# Designing a minibinder for a fungal kinase domain

The surface this binder covers includes a loop rich in glycine and proline, a hydrophobic patch beside it, and an acidic rim. It belongs to a phosphoribulokinase/uridine kinase domain-containing protein from Hypocreomycetidae.

Target sequence: MDQTYRSLADCILSKWEEKKAKAATANGTKNSTPRLIVAVAGPPGSGKTTIANKVVDIINSLPSKSPKTIVVSADGFHLPLAALRKLPNASEALARRGAPWTFDGHAAVSLVRKLKTSTRTQPVLAPTFDHAIKDPVSDGLLIEADVDVCILEGNYLLCDEHPWDEIADLVDDKCWD

Starting binder, 63 residues: SRYLLIFLALLKNREILRKYFPEELIEEFLKSSNDKKKARKAYSKMMKYFDENKNYEDFDDEQ

Co-folded model of the target and the binder:
């Protein structure tokens, strides 16, 4: 596992260096390099959060000029309980919380698009999920403008159903192995 | 020549995957890891299966 995390970190670092090189040759815009967005997908209990955190720790522990890297969890995009209770099928929605349609997939796509297309002059706010109250917290995460790499982790990031299918087209990806 | 950087922790533990998924879905995903579109479809089948069986397991048969 440690070698797997290191291999992923090395891949991300290599991709970041490619992005920097391309941005440097694009007539020297004052904007920083566009962010690198990496997706880690898996069902609940798959270890995707552990993988994301281990990879971030490796990248951020490097002594110099490493990209500033953070984890962004899709858990923040749970529909609030209050919103589920307003649905025509509220009993089913509450019973099946965690299903893809009980998340705000459109908001998740909107965040990823914003992070990818940003001129990186202002921070980006994202929701988080508070496990003590079992509900999202609006604007619970501030993604600073100097964050270079976002590791997005979530259950449905690779799914081909709308709106989740738009995320796979937005993330920077390579097949490992 | 296109590559997909998506990591599924369960791919490293085949025995855990068997607890949640039929072998056919596991094999389909593993064989598609080099093709982004095939991998997305295989993953979606796995997640649909997981969601449908979680919902089925959440049904109390009232008995």
């Amino acid at each position: 596992m440690d070698q797997t995390y290191r291999s992923l970190a090395d891949c991300i670092l290599s991709k970041w260096e490619e992005k920097k090189a391309k941005a440097a040759t694009a007539n020297g815009t004052k904007n920083s390099t566009p962010r690198l967005i990496v997706a880690v997908a898996g069902p609940p209990g798959s270890g995707k959060t552990t993988i994301a955190n281990k990879v971030v720790d490796i990248i951020n522990s490097l002594p110099s000029k490493s990209p500033k890297t953070i984890v962004v969890s899709a858990d923040g995009f749970h529909l609030p309980l209050a919103a589920l209770r307003k649905l025509p099928n509220a009993s089913e929605a509450l019973a099946r919380r965690g299903a893809p349609w009980t998340f705000d997939g459109h908001a998740a796509v909107s965040l990823v698009r914003k992070l990818k297309t940003s001129t990186r002059t202002q921070p980006v706010l994202a929701p988080t999920f508070d496990h003590a109250i079992k509900d999202p917290v609006s604007d619970g995460l501030l993604i600073e403008a100097d964050v270079d790499v976002c590791i997005l982790e979530g259950n449905y990031l690779l799914c081909d159903e709308h709106p989740w299918d738009e995320i796979a087209d937005l993330v920077d990806d390579k097949c490992w192995d | 020549s296109r590559y997909l950087l998506i990591f599924l922790a369960l791919l490293k533990n085949r025995e855990i995957l068997r607890k949640y998924f039929p072998e056919e879905l596991i094999e389909e995903f593993l064989k598609s890891s080099n093709d982004k579109k095939k991998a997305r479809k295989a993953y979606s089948k796995m997640m649909k299966y997981f969601d449908e069986n979680k919902n089925y397991e959440d049904f109390d048969d009232e008995q």

All structures and outcomes here come from computed models of the interface, not from measurement. Mutations are always in the binder, and each variant is built on and compared with the incumbent, the best design so far.

## Helix 4 and the surface facing it

Q: Binder Arg40 forms a salt bridge with target Asp169, and Met47 packs against target Pro43, Asn155, Tyr156 and Cys159. What do R40H and M47Y do?

A: The variant is expected to be a weaker binder, and no reliable pose emerges. Histidine may fall short of the acidic rim, or tyrosine may crowd methionine's site.

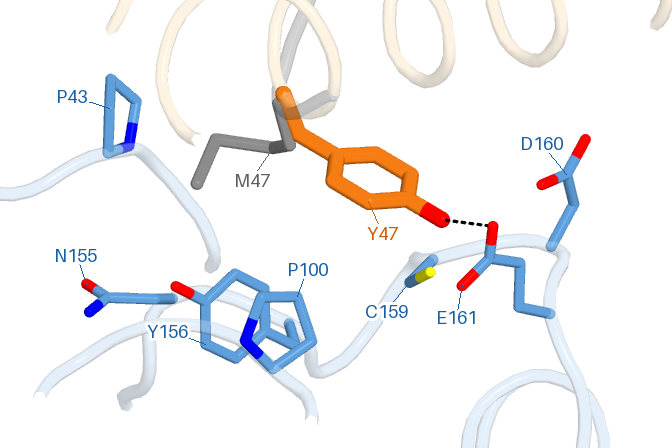
M47Y near target Pro43, Tyr156 and Cys159, with the old side chain gray, the new one orange and target residues blue. Each close-up shows one of several predicted models, with close polar atoms joined by dashes; the text goes by what most predictions agree on, which may be fewer bonds.

Q: What about R40S and M47F, replacing the same salt bridge and packing?

A: Again the prediction is a weaker binder with an uncertain placement. Both variants put a rigid ring at 47, but both also remove Arg40, so the cause stays open.

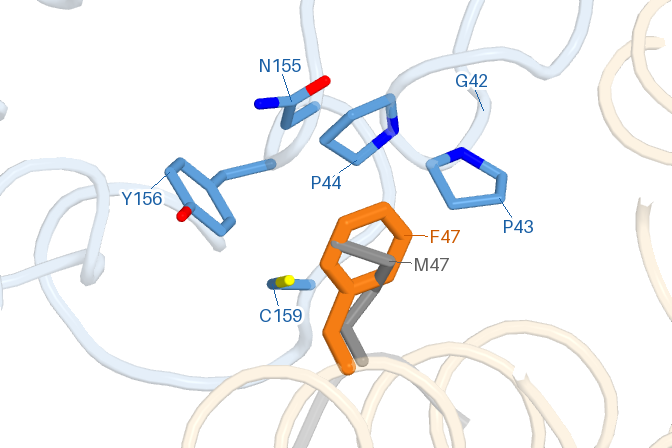
M47F near target Pro43, Asn155 and Tyr156.

Q: Binder Ala9 grazes target Ile51 and its neighbors. Tyr43 lies against target Ala41, Gly42, Leu158 and Cys159, hydrogen-bonding to the backbones of Gly42 and Asn155. What follows from A9N and Y43T?

A: A weaker binder is expected, with no dependable pose. Threonine probably cannot fill the ring's space or reach its partners.

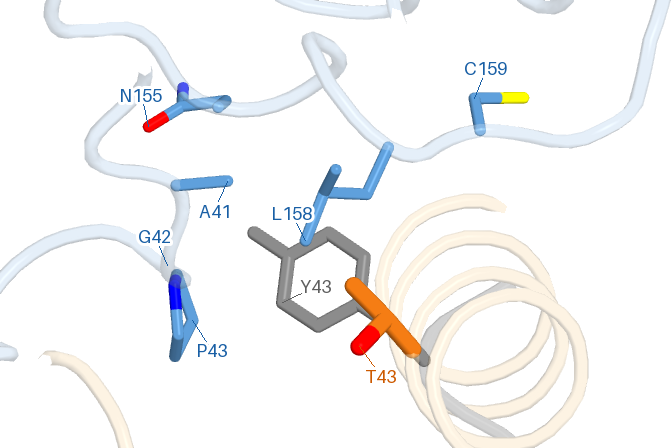
Y43T near target Gly42, Asn155 and Leu158.

Q: Binder Phe21 rests on target Pro43, and Asp51 on target Ala99. How do F21D and D51A fare?

A: This variant is expected to be a weaker binder and cannot be placed confidently. Trading a ring for a charge beside proline may be costly.

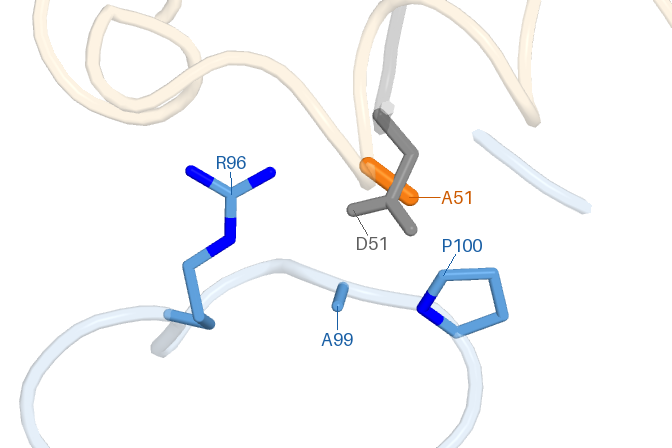
D51A near target Arg96 and Ala99.

Q: Binder Lys41 just brushes target Asp160, and Asn55 has no lasting contact. What do K41A and N55E change?

A: Predicted binding is about the same. Both positions stay peripheral, although the pose shifts and binder Ile6 leaves target Leu158.

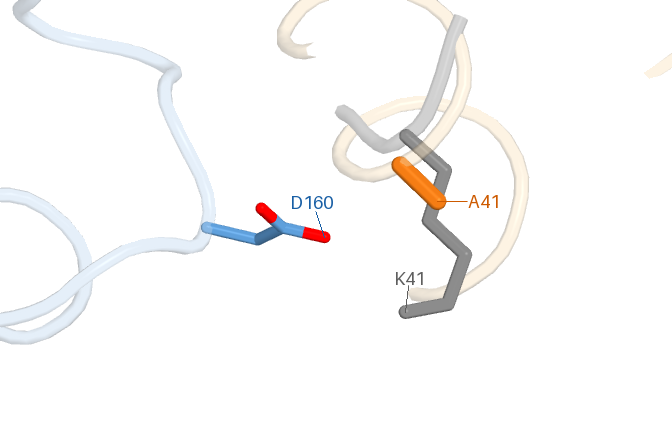
K41A near target Asp160.

## The flanking helices and loops

Q: Binder Ile16 has no steady partner, and Lys54 skims target Arg97. What happens with I16K and K54F?

A: The result is expected to be a far stronger binder and becomes the incumbent. Lys16 hydrogen-bonds to the target Gly45 backbone, and Phe54's backbone to target Arg96. Binder Tyr56 now packs against target Arg96, Arg97 and Ala99. Removing a positive charge near two arginines may let this loop settle, though neither mutation is tested alone.

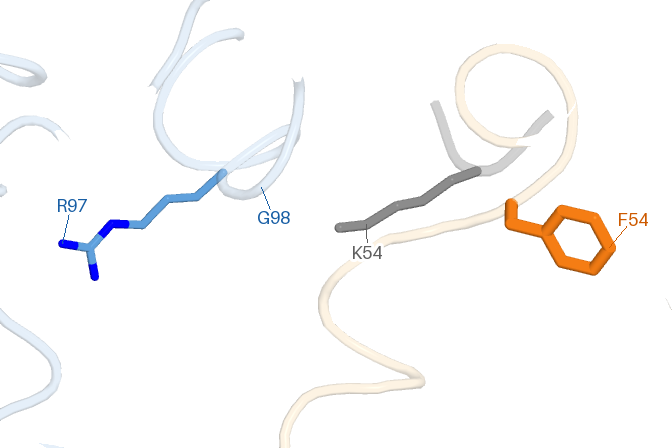
K54F near target Arg97 and Gly98.

Q: Binder Ala9 lightly touches target Ile51, while Arg40 contacts target Ala168 and Asp169. What of A9P and R40M?

A: Expected binding is essentially unchanged, so the incumbent stays. Pro9 packs against target Ile51, and Met40 against target Leu158, Asp160, Asp165 and Ala168. The salt bridge appears dispensable here, perhaps because new packing compensates.

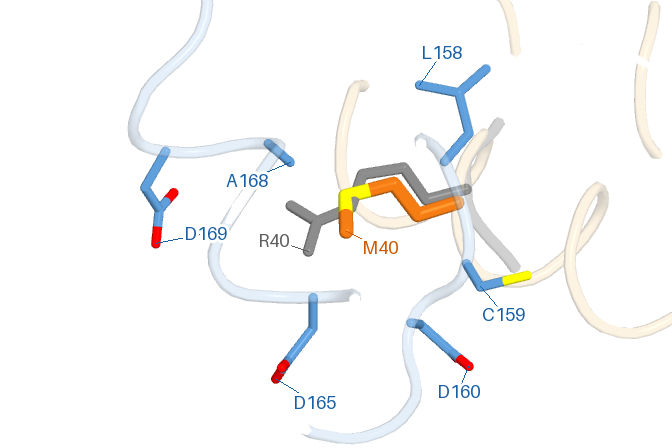
R40M near target Leu158, Ala168 and Asp169.

Q: Binder Leu5 contacts target Leu8, Val38 and Cys175, and Leu10 grazes target Pro43. What do L5F and L10I bring?

A: The pair is expected to make a weaker binder. Phe5 lies against target Ala39, Ile10 has no stable contact, and binder Phe50 loses target Pro43. The contacts do not reveal which mutation is responsible.

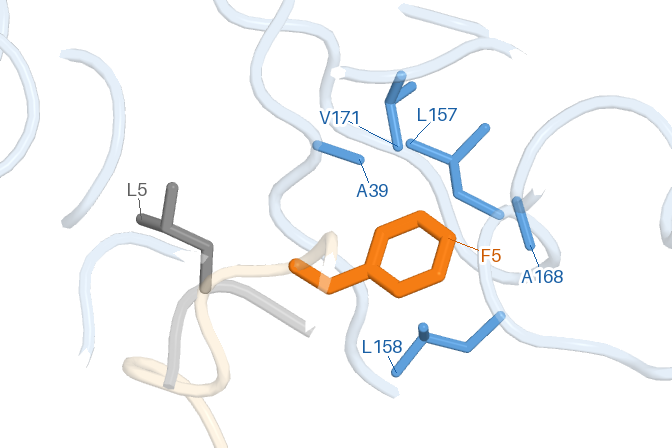
L5F near target Ala39 and Leu158, with the old binder overlaid on the new pose.

Q: Binder Ile6 touches target Leu158, and Ser44 hydrogen-bonds to the side chain and backbone of target Asp160. How do I6Y and S44V compare?

A: A weaker binder is predicted. Tyr6 keeps Leu158, but Val44 only packs against Asp160, and binder Arg40 loses its salt bridge. The missing serine hydroxyl is a plausible cause.

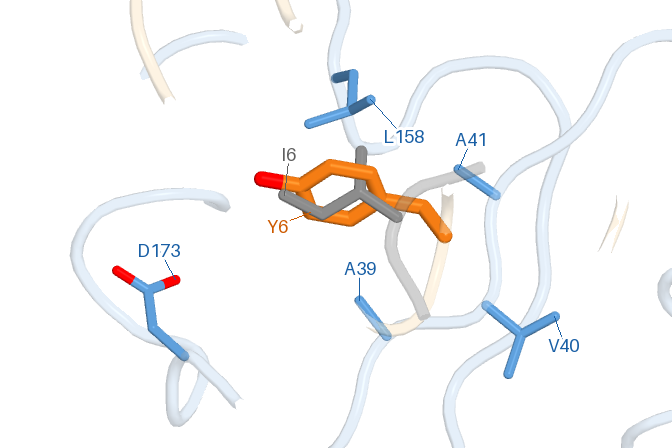
I6Y near target Ala39, Val40 and Leu158.

## Around the target's proline and arginine loops

Q: Binder Arg40 pairs with target Asp169. Tyr56 covers target Pro44 and Arg96 through Ala99, and hydrogen-bonds to target Tyr156. What results from R40F and Y56D?

A: The variant is expected to be a far weaker binder, without a trustworthy pose. Aspartate likely cannot replace Tyr56's broad packing, even near arginines, and a ring at 40 may add to the loss.

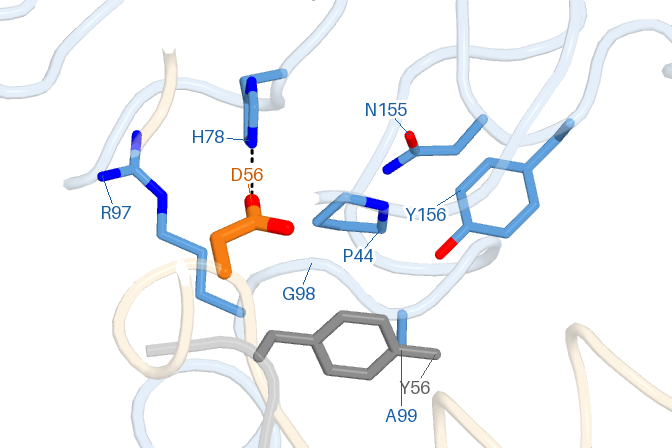
Y56D near target Pro44, Arg97 and Tyr156.

Q: Binder Tyr43 bridges target Gly42 and Asn155, and Phe54's backbone bonds to target Arg96. What do Y43S and F54D do?

A: A far weaker binder is expected, and its placement is unresolved. Serine, like threonine, probably leaves tyrosine's site unfilled, though Asp54 may contribute.

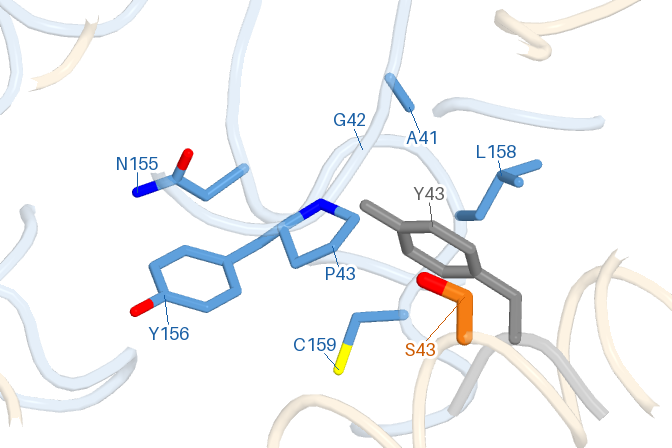
Y43S near target Gly42, Asn155 and Leu158.

Q: Binder Leu4 barely reaches target Cys175, and Glu62 rests on target Gly45. What about L4V and E62L?

A: The models suggest an equally strong binder. Val4 grazes target Asp173 and Leu62 loses steady contact, so Glu62's contact seems to matter little.

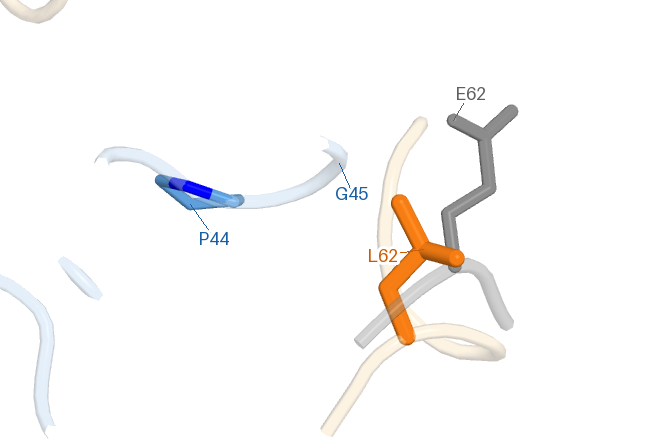
E62L near target Pro44 and Gly45.

Q: With binder Tyr43 bonded to target Gly42 and Asn155, and Glu62 against target Gly45, how do Y43H and E62M fare?

A: This is expected to be a far weaker binder. Met62 keeps Gly45. His43 keeps the Asn155 bond but loses the Gly42 bond and the packing on target Ala41 and Cys159, and the pose shifts. Since position 62 tolerated leucine, the shorter ring at 43 is the likelier cause.

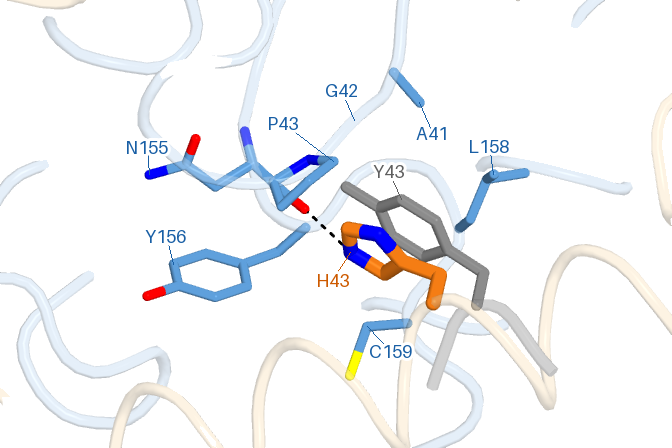
Y43H near target Gly42, Asn155 and Cys159.

Q: Binder Phe50 covers target Pro43 and Pro44, and Phe59 touches that same Pro44. What follows from F50H and F59Y?

A: They are expected to give a far weaker binder. Both new rings touch Pro44, but His50 misses Pro43, and binder Tyr56 loses target Arg96. The proline pair may prefer a larger, nonpolar ring.

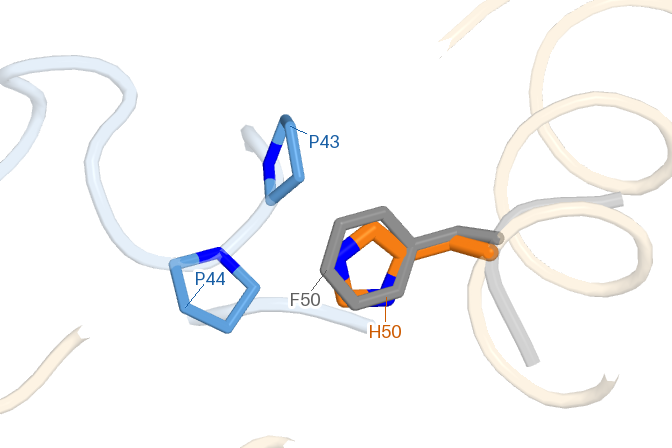
F50H near target Pro43 and Pro44.

## The binder's N-terminal region

Q: Binder Tyr3 lies on target Asp173 and Lys174, and Glu62 on target Gly45. What do Y3E and E62D change?

A: The prediction is a weaker binder. Glu3 retains Lys174 and adds a backbone hydrogen bond there, while Asp62 only grazes Gly45. Contact with Asp173 is lost, including binder Lys36's salt bridge, possibly because a new negative charge sits nearby.

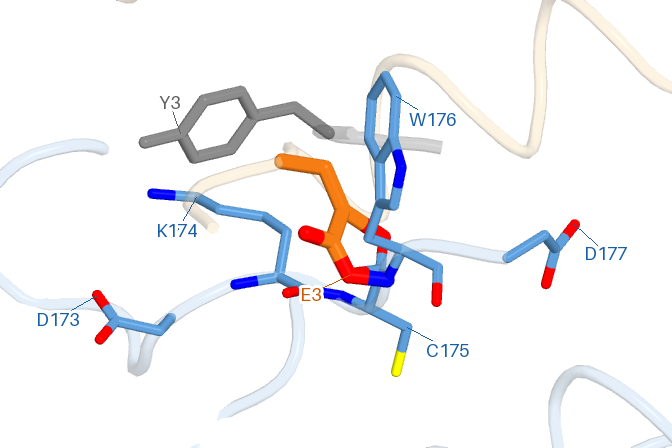
Y3E near target Asp173 and Lys174.

Q: Binder Leu8 touches the target's own Leu8, and binder Leu17 has no regular partner. What happens with L8A and L17V?

A: This variant is expected to be a stronger binder and takes over as incumbent. Ala8 makes no steady contact, Val17 packs against target Ser46, and binder Tyr20 gains target Pro43 and a hydrogen bond to the Gly45 backbone. Smaller side chains may let helix 2 approach this loop.

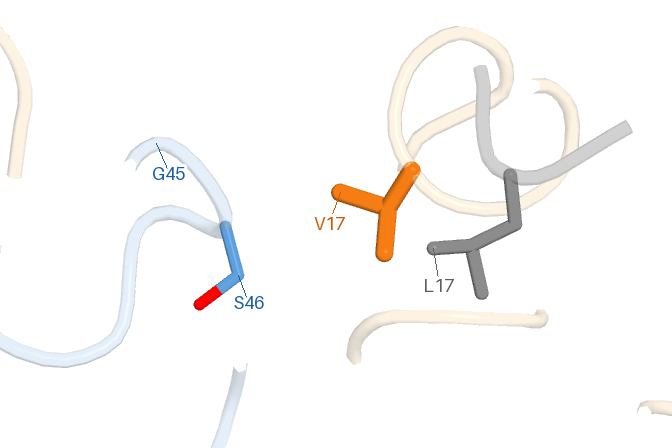
L17V near target Gly45 and Ser46.

Q: Binder Leu5 now lacks a steady contact, and Ile6 touches target Leu8, Val40 and Ile51. What do L5F and I6H do?

A: A stronger binder is expected, and both mutations are kept. Phe5 packs against target Thr4, Ser7 and Cys175. His6 touches target Val40 and hydrogen-bonds to the Ala41 backbone. Binder Ser1 gains target Lys174 and Trp176, and Arg2 forms a salt bridge with target Asp177. L5F appeared earlier in a weaker variant, so its value may depend on its neighbors, or His6 may supply the gain.

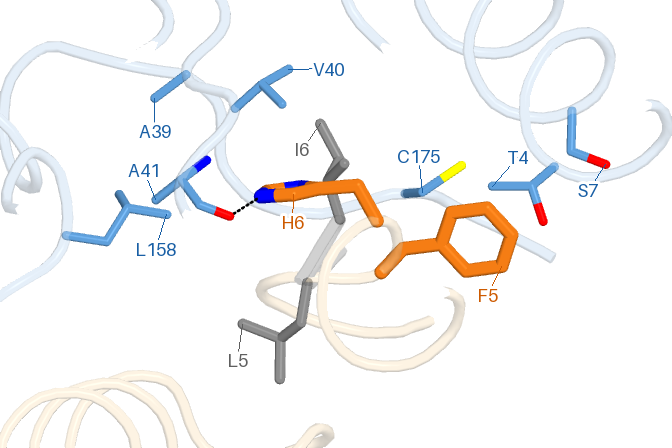
I6H and L5F near target Thr4, Ser7, Val40, Ala41 and Cys175.

## What this target asks of a binder

The best design carries L5F, I6H, L8A, I16K, L17V and K54F. It has a confidently modelled interface and is expected to be a far stronger binder than the start.

Final sequence: SRYLFHFAALLKNREKVRKYFPEELIEEFLKSSNDKKKARKAYSKMMKYFDENFNYEDFDDEQ

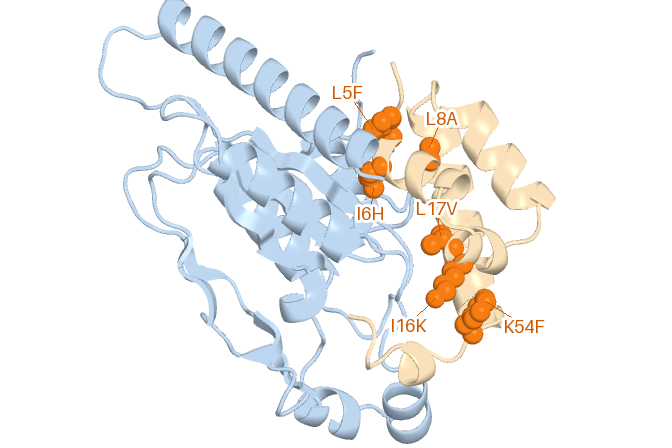
The final complex, with the target pale blue, the binder pale orange and the changed side chains as orange spheres.

Because mutations came in pairs, individual roles are inferred. The predictions favor an aromatic core on the binder: Tyr43 reaching the backbones of target Gly42 and Asn155, Phe50 over target Pro43 and Pro44, and Tyr56 against the target's arginine loop, with Phe54 alongside. They also favor flexible Met47 and the hydroxyl of Ser44 at target Asp160. Binder position 40 seems to suit a long, flexible chain, either arginine or methionine.

Toward the binder's N-terminus, the models favor Tyr3 beside target Asp173, Phe5 together with a hydrogen-bonding His6, and compact residues at 8 and 17. Binder positions 4, 41, 55 and 62 look tolerant. The predictions argue against shortening Tyr43, placing histidine at 50, putting rings at 40 or 47, removing the hydroxyl at 44, and replacing the aromatics at 3, 21, 54 or 56 with acids.